Scientist: The target is the archaeal probable transcription termination protein NusA: MLKKNIKIDREAMELISLFNNISGAIIKDCLIFKSPENGSEIIIFLVKEEDVGKAIGKAGEHVKDLKSKLQKKIDVIAFSEDLNHFIQNILQTTKNSIIVQNIEIKESINQKKTVIITVRPQDRGKAIGKDGSMIRKIKELVLRYFEVDNVIINTKNV

The starting minibinder is: MDIIQILVKARRRRERYGLSDRRLYRQFRRRLEGKMSRREARELFRAFIRVLSGKEPVDIDRFSL

Co-folded model of the target and the binder:
């Protein structure tokens, strides 16, 4: 289910090199996410999970340094080969507490795979984000690394 | 060690020391000796040079250690 053929271009290589030099963290990938909320660019670094603290630095010093140098928002996300764990890592970037009740994959007759993230009704808005910014970030990251076709947010009656 | 770390190190050394492609390749190949075939190491280095020139990205999953 994990995708192959992740490609690294010149800009990604430059950014990975810079962050590795500043932090010493093992960087697995880098991409630029254009937020639908205001069109701003967020540089997303996928890091080895045990290196997240090293990447961020004491009191966030490395991220602050990068943000100052690049004049762009920086997200540091722990990479995981486990879909559930990876989605949890992405959701932690919001600073909002979102309780994920379930994550499942449903396959349609035409073999399209949809990841369904079930959250509490009160967390739906946080999981979607302003102008769909969070769900689009989740989709872009999940579709990049996992062989699935879509990601949706669902809520479940108790 | 993974492929991205190898490439990052090669890029840093080229930038820091101004190494020619030939000298950079020699260091690159030596680091990969016993871990990757000579043919694969050469192919990876060529892909790396194309990335630095901005011509095309490298598909790191095509290479293994």
């Amino acid at each position: 289910m994990l995708k192959k053929n992740i490609k690294i271009d010149r800009e990604a290589m430059e950014l990975i090199s810079l962050f590795n030099n500043i932090s010493g963290a093992i960087i697995k990938d880098c991409l630029i996410f254009k937020s639908p909320e205001n069109g701003s660019e967020i540089i997303i670094f996928l890091v080895k999970e045990e290196d997240v603290g090293k990447a961020i630095g004491k009191a966030g010093e490395h991220v602050k340094d990068l943000k100052s140098k690049l004049q762009k928002k920086i997200d540091v996300i722990a990479f995981s080969e486990d879909l559930n764990h990876f989605i949890q890592n992405i959701l932690q970037t919001t600073k909002n507490s979102i309780i994920v009740q379930n994550i499942e994959i449903k396959e349609s007759i035409n073999q399209k795979k949809t990841v369904i993230i079930t959250v509490r009704p009160q967390d739906r808005g946080k999981a979607i984000g302003k102008d769909g910014s969070m769900i689009r970030k989740i989709k872009e990251l999940v579709l990049r690394y996992f062989e699935v076709d879509n990601v949706i947010i669902n809520t479940k009656n108790v | 060690m993974d492929i991205i770390q190898i490439l990052v190190k090669a890029r840093r050394r080229r930038e820091r020391y101004g190494l020619s492609d030939r000298r950079l390749y020699r260091q690159f190949r030596r680091r990969l000796e016993g871990k990757m075939s000579r043919r694969e190491a050469r192919e990876l280095f060529r892909a790396f040079i194309r990335v630095l020139s901005g011509k095309e990205p490298v598909d790191i999953d095509r290479f293994s250690l």

Colleague: Every structure and effect on binding here is computed by a prediction model, not measured.

Scientist: What about valine in place of the binder's Ile4, in helix 1, and alanine in place of loop residue Asp61? Ile4 touches target Ile8, Ile16 and Lys28; Asp61 hydrogen-bonds to the target backbone at Asn5 and Ile6.

Colleague: The pair is expected to help and gives us the working design. Ala61 loses those bonds, but binder Asp59 gains one to target Ile6. The loop may settle better, though neither mutation is isolated.

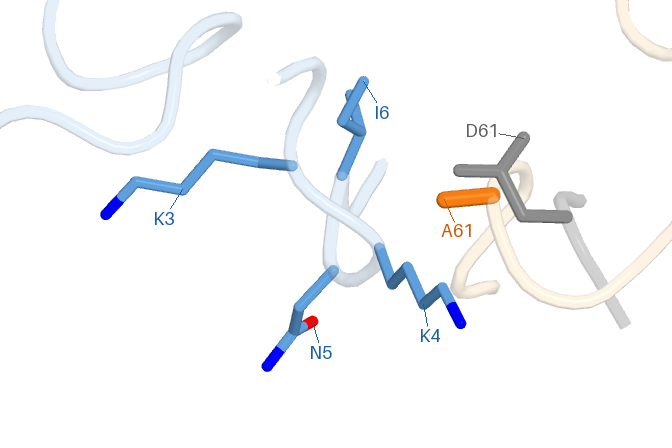
Alanine (orange) in place of Asp61 (gray), with target Lys4, Asn5 and Ile6 (blue). Each close-up shows one of several predicted models, with close polar atoms joined by dashes; the text counts only contacts that most of the models share.

Scientist: Building on that, phenylalanine in place of Ile60? This loop residue pairs backbones with target Ile6 and touches Ile8.

Colleague: That is expected to hurt badly. No reliable complex emerges, perhaps because the ring is too bulky.

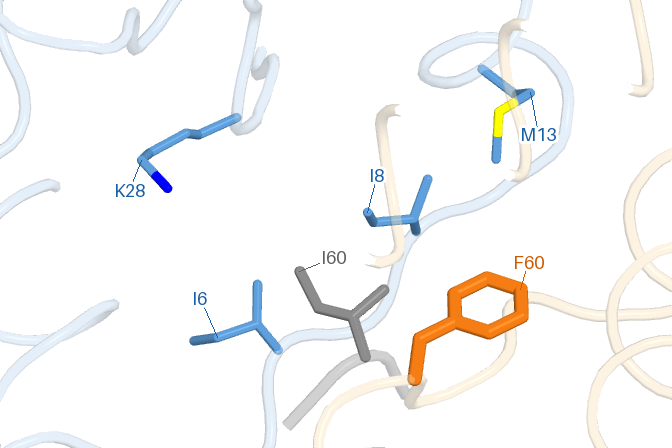
Phenylalanine in place of Ile60, with target Ile6 and Ile8.

Scientist: Tryptophan in place of Gly54, a loop residue grazing target Arg10?

Colleague: It is computed to be strongly unfavorable, leaving the binder's placement uncertain. The loop may need glycine's smallness or flexibility.

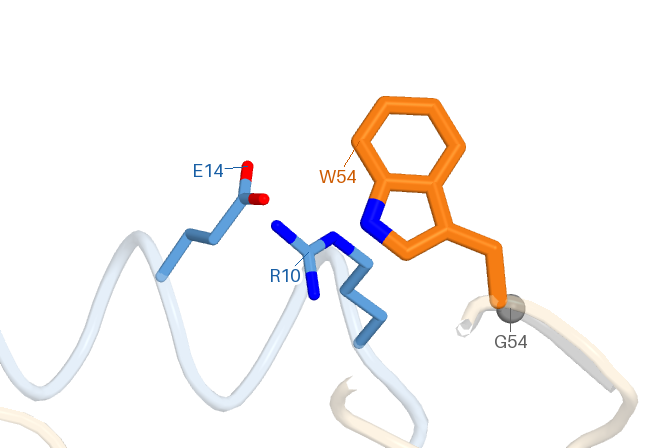
Tryptophan in place of Gly54, with target Arg10 and Glu14.

Scientist: Suppose we put leucine in place of Arg12, tyrosine in place of Asp59 and tryptophan in place of Ala61. From helix 1, Arg12 brushes target Asn20; the others line target Lys4 through Ile6.

Colleague: Together they are expected to hurt greatly. The model finds no convincing fit; two large rings might crowd the loop, but no single mutation can be blamed.

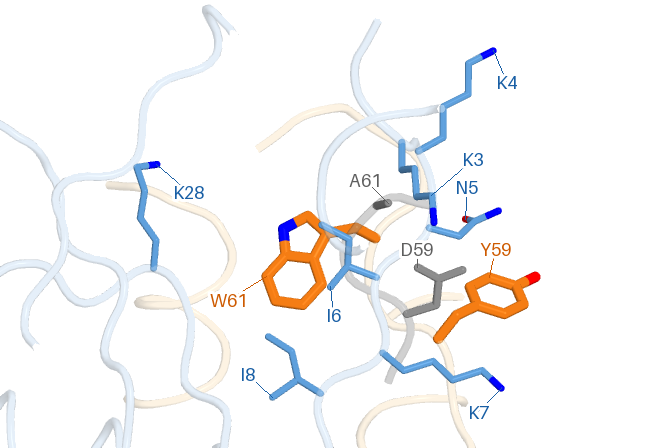
Tryptophan in place of Ala61 and tyrosine in place of Asp59, with target Lys3 through Ile8.

Scientist: And just asparagine in place of Asp59, which touches target Asn5 and hydrogen-bonds to Ile6's backbone?

Colleague: This is computed to be favorable, and we keep it. Asn59 retains that bond and adds others to target Asn5 and the Lys4 backbone, probably because an amide can donate hydrogen bonds as well as accept them.

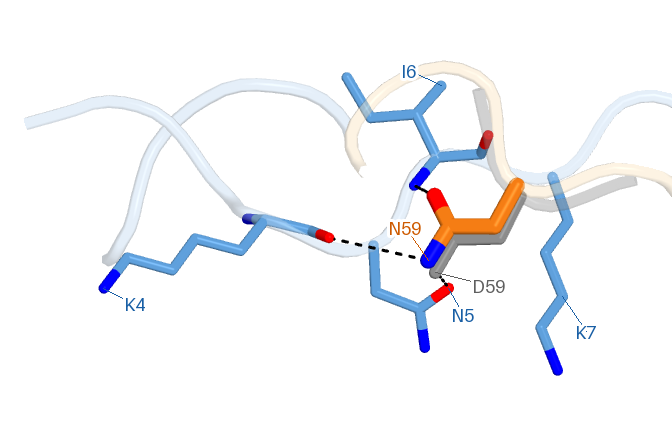
Asparagine in place of Asp59, with target Lys4, Asn5 and Ile6.

Scientist: How about threonine in place of Pro57, with aspartate in place of Ala61? The loop proline rests against target Lys7 and Asp9, the alanine against Lys4 through Ile6.

Colleague: The design is computed to be much less favorable. Asp61 recovers its old hydrogen bonds, but binder Asn59 loses both of its bonds to the target backbone. The two positions may compete, and losing proline may loosen the loop.

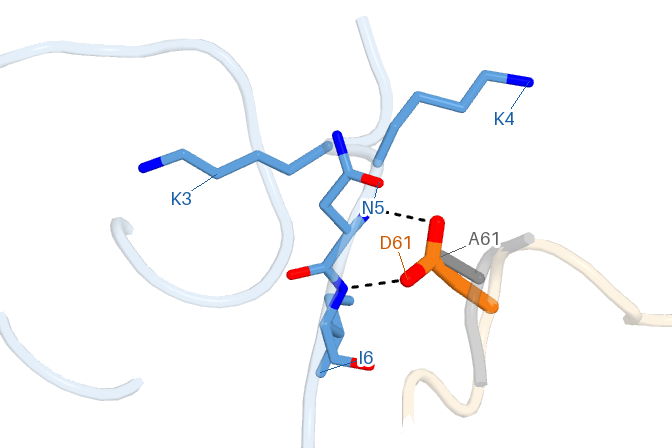
Aspartate in place of Ala61, with target Lys4, Asn5 and Ile6.

Scientist: Consider asparagine in place of Arg11, glutamine in place of Val51 and threonine in place of Asn59. Arg11, in helix 1, contacts target Glu14 and Ser17; Val51, in helix 3, meets target Asp9 and Arg10; Asn59 makes those hydrogen bonds.

Colleague: These are expected to hurt severely. No dependable arrangement is predicted, possibly because several parts of the interface change at once.

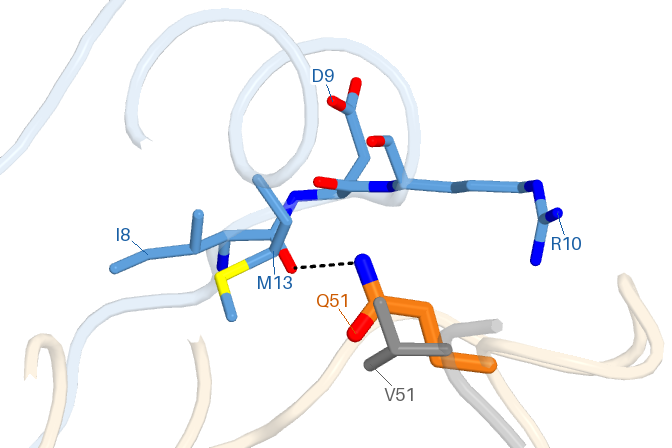
Glutamine in place of Val51, with target Asp9 and Arg10.

Scientist: What of alanine in place of Val51, glycine in place of Asn59 and glutamine in place of Ala61? All contact the target between Lys4 and Arg10.

Colleague: The combination is computed to be highly unfavorable, with no trustworthy docking. Removing valine's packing and asparagine's amide could contribute, but their effects aren't separated.

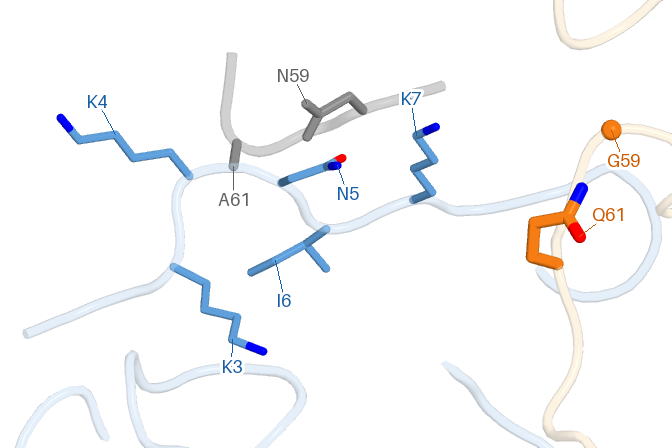
Glutamine in place of Ala61 and glycine in place of Asn59, overlaid on the earlier pose, with target Lys3 through Lys7.

Scientist: Isoleucine in place of Val58, the loop residue that lies against target Ile8 and pairs with its backbone?

Colleague: That is expected to help, so it joins the working design. Both interactions persist, while some packing elsewhere disappears. The extra carbon may cover Ile8 better, though the contacts don't explain the gain.

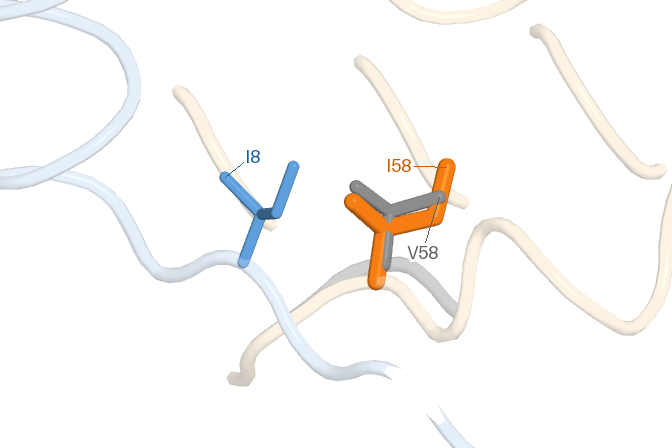
Isoleucine in place of Val58, with target Ile8.

Scientist: And arginine in place of Ile58, against that same target isoleucine?

Colleague: Arginine is expected to hurt a great deal. The binder cannot be placed confidently; a long, charged side chain probably suits this hydrophobic contact poorly.

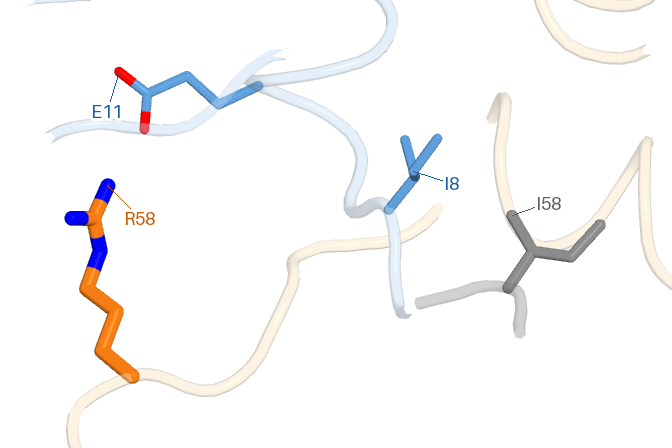
Arginine in place of Ile58, overlaid on the earlier pose, with target Ile8 and Glu11.

Scientist: What happens with lysine in place of Gly54, at the edge of target Arg10?

Colleague: It is computed to be unfavorable. Lysine lies against Arg10, bringing positive charges together. Since uncharged tryptophan also fares poorly, losing glycine itself may matter too.

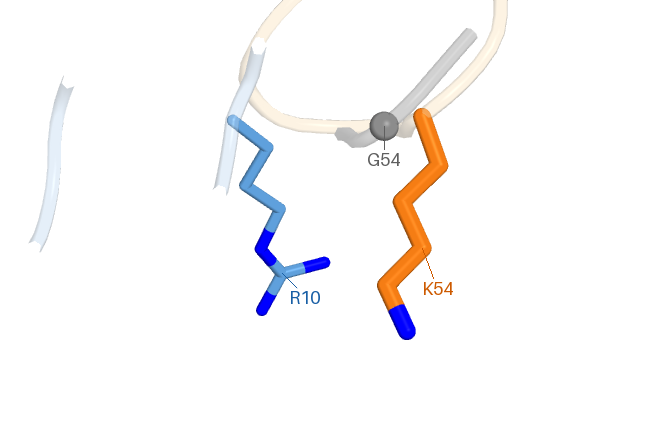
Lysine in place of Gly54, with target Arg10.

Scientist: Phenylalanine in place of Leu52, in helix 3, whose backbone hydrogen-bonds to target Arg10?

Colleague: The effect is computed to be neutral, so leucine stays. The ring reaches target Met13 and Glu14, but the backbone bond goes, and binder Arg11 trades its target Ser17 contacts for a Glu14 salt bridge. Gains and losses may cancel.

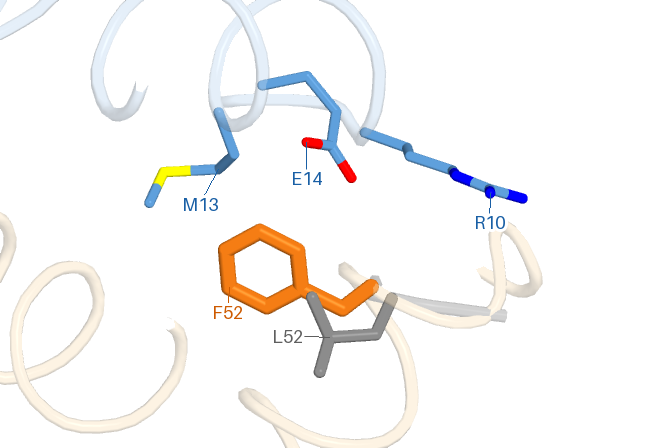
Phenylalanine in place of Leu52, with target Arg10, Met13 and Glu14.

Scientist: Take lysine in place of Ser53, which skims target Arg10 from helix 3, plus valine in place of Ile58, beside target Ile8.

Colleague: They are expected neither to help nor to hurt, and the working design stands. Both positions keep their contacts, leaving unexplained why returning to valine shows no cost here.

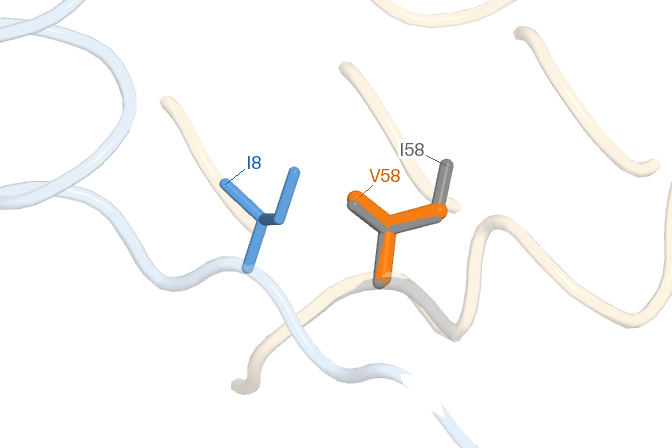
Valine in place of Ile58, with target Ile8.

Scientist: What about lysine in place of Arg50, tryptophan in place of Leu52 and valine in place of Ile60? Arg50, in helix 3, has no lasting target contact; Leu52 bonds to target Arg10; Ile60 touches target Ile6 and Ile8.

Colleague: This set is computed to be favorable and becomes the working design. Trp52 keeps the backbone bond while reaching target Met13 and Glu14, Val60 preserves isoleucine's contacts, and Lys50 stays unengaged. The broad ring plausibly adds useful packing, but the credit belongs to the set.

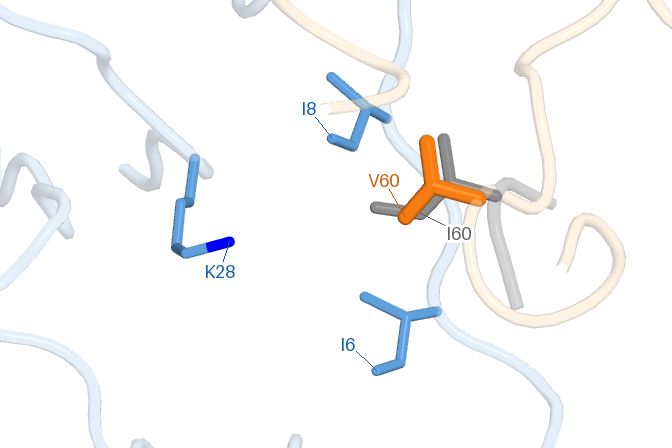
Valine in place of Ile60, with target Ile6, Ile8 and Lys28.

Scientist: Glutamate in place of Pro57, which leans on target Lys7 and Asp9?

Colleague: That mutation is expected to hurt substantially. Glutamate adds contact with target Ile8 but brings negative charge near Asp9. Repulsion may compound a loss of proline's rigidity, which the threonine design also lacks.

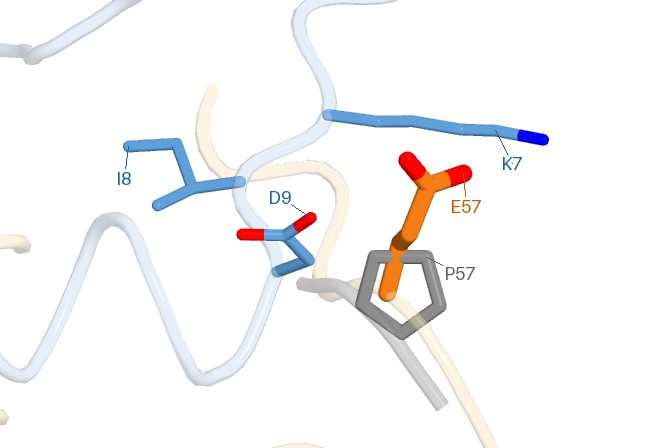
Glutamate in place of Pro57, with target Lys7, Ile8 and Asp9.

Scientist: How do phenylalanine in place of Trp52 and leucine in place of Ala61 fare? Trp52 covers target Met13 and Glu14, while Ala61 touches target Lys4 and Ile6.

Colleague: They are computed to be very unfavorable. Both keep their partners, although binder Arg12 loses target Ser17 and Asn21. A smaller ring or a crowded loop could be responsible; the contacts don't settle it.

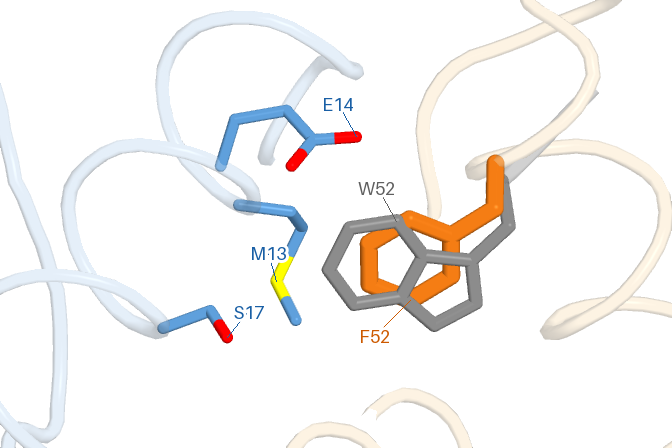
Phenylalanine in place of Trp52, with target Met13, Glu14 and Ser17.

Scientist: Lysine in place of Asn59, the hydrogen-bond partner of target Lys4, Asn5 and Ile6?

Colleague: It is expected to hurt sharply. No credible complex forms in the model, probably because lysine cannot reproduce the amide's bonds and adds positive charge near target lysines.

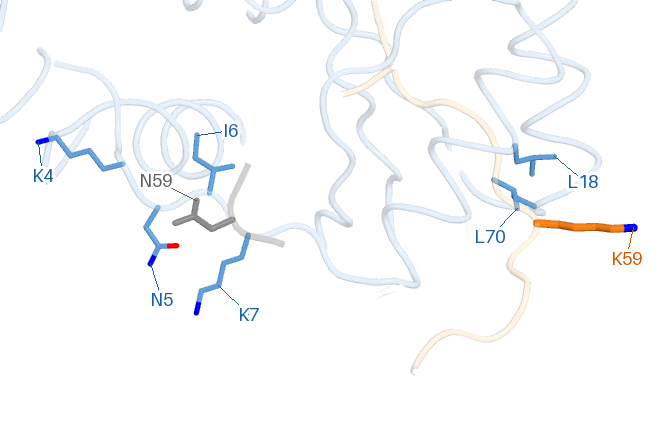
Lysine in place of Asn59, overlaid on the earlier pose, with target Lys4 through Lys7.

Scientist: And phenylalanine in place of Asp2? It precedes helix 1, touching target Ile26 and forming a salt bridge with target Lys28.

Colleague: This one is computed to be unfavorable. The ring meets target Ile26 and Lys48, which apparently doesn't repay the lost salt bridge.

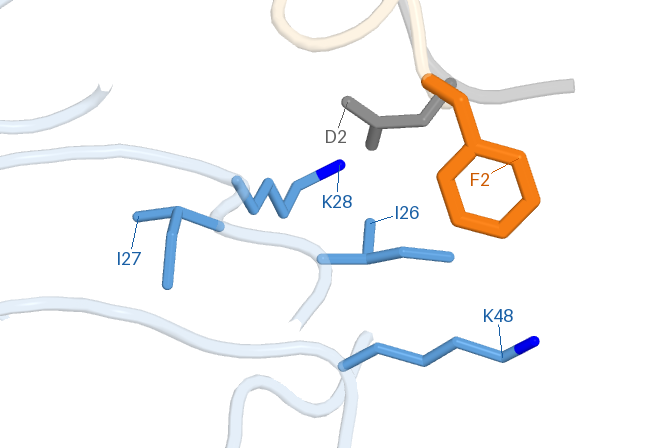
Phenylalanine in place of Asp2, with target Ile26, Lys28 and Lys48.

Scientist: Which design comes out best overall?

Colleague: The one carrying Val4, Lys50, Trp52, Ile58, Asn59, Val60 and Ala61, computed to be far more favorable than the start, with a confidently predicted interface: MDIVQILVKARRRRERYGLSDRRLYRQFRRRLEGKMSRREARELFRAFIKVWSGKEPINVARFSL

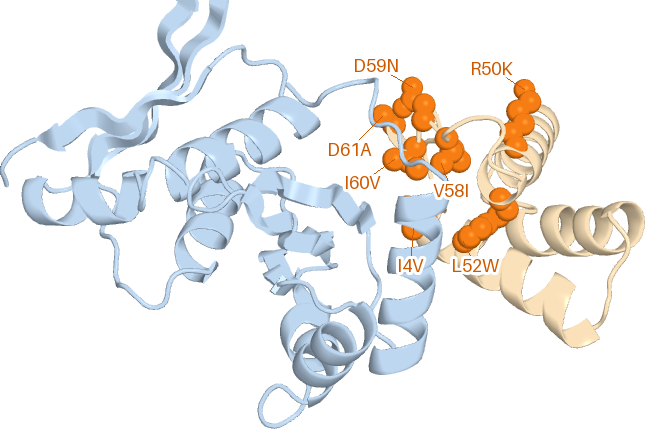
The final complex, with the target pale blue, the binder pale orange and side chains differing from the start as orange spheres.

Scientist: So what does this target want from a binder?

Colleague: The predictions favor a loop that pairs backbones with target Ile6 and Ile8 and covers them with branched aliphatic side chains, here binder Ile58 and Val60. Around these, they favor asparagine's hydrogen-bonding amide at binder position 59, a small alanine at 61, proline at 57 and glycine at 54.

Against the target helix, binder Val4, Leu7, Val8 and Trp52 supply nonpolar packing around target Met13, Ile16 and Ser17. Polar contacts complete the modelled interface: binder Arg12 hydrogen-bonds to target Asn20, while binder Asp2 and Arg11 form salt bridges with target Lys28 and Glu14, respectively.

The predictions argue against an aromatic ring at binder position 60, positive charge at 54, 58 or 59, an acid beside target Asp9, and giving up the Asp2 salt bridge. Larger residues at 61 also look unfavorable, though that evidence comes only from combined mutations.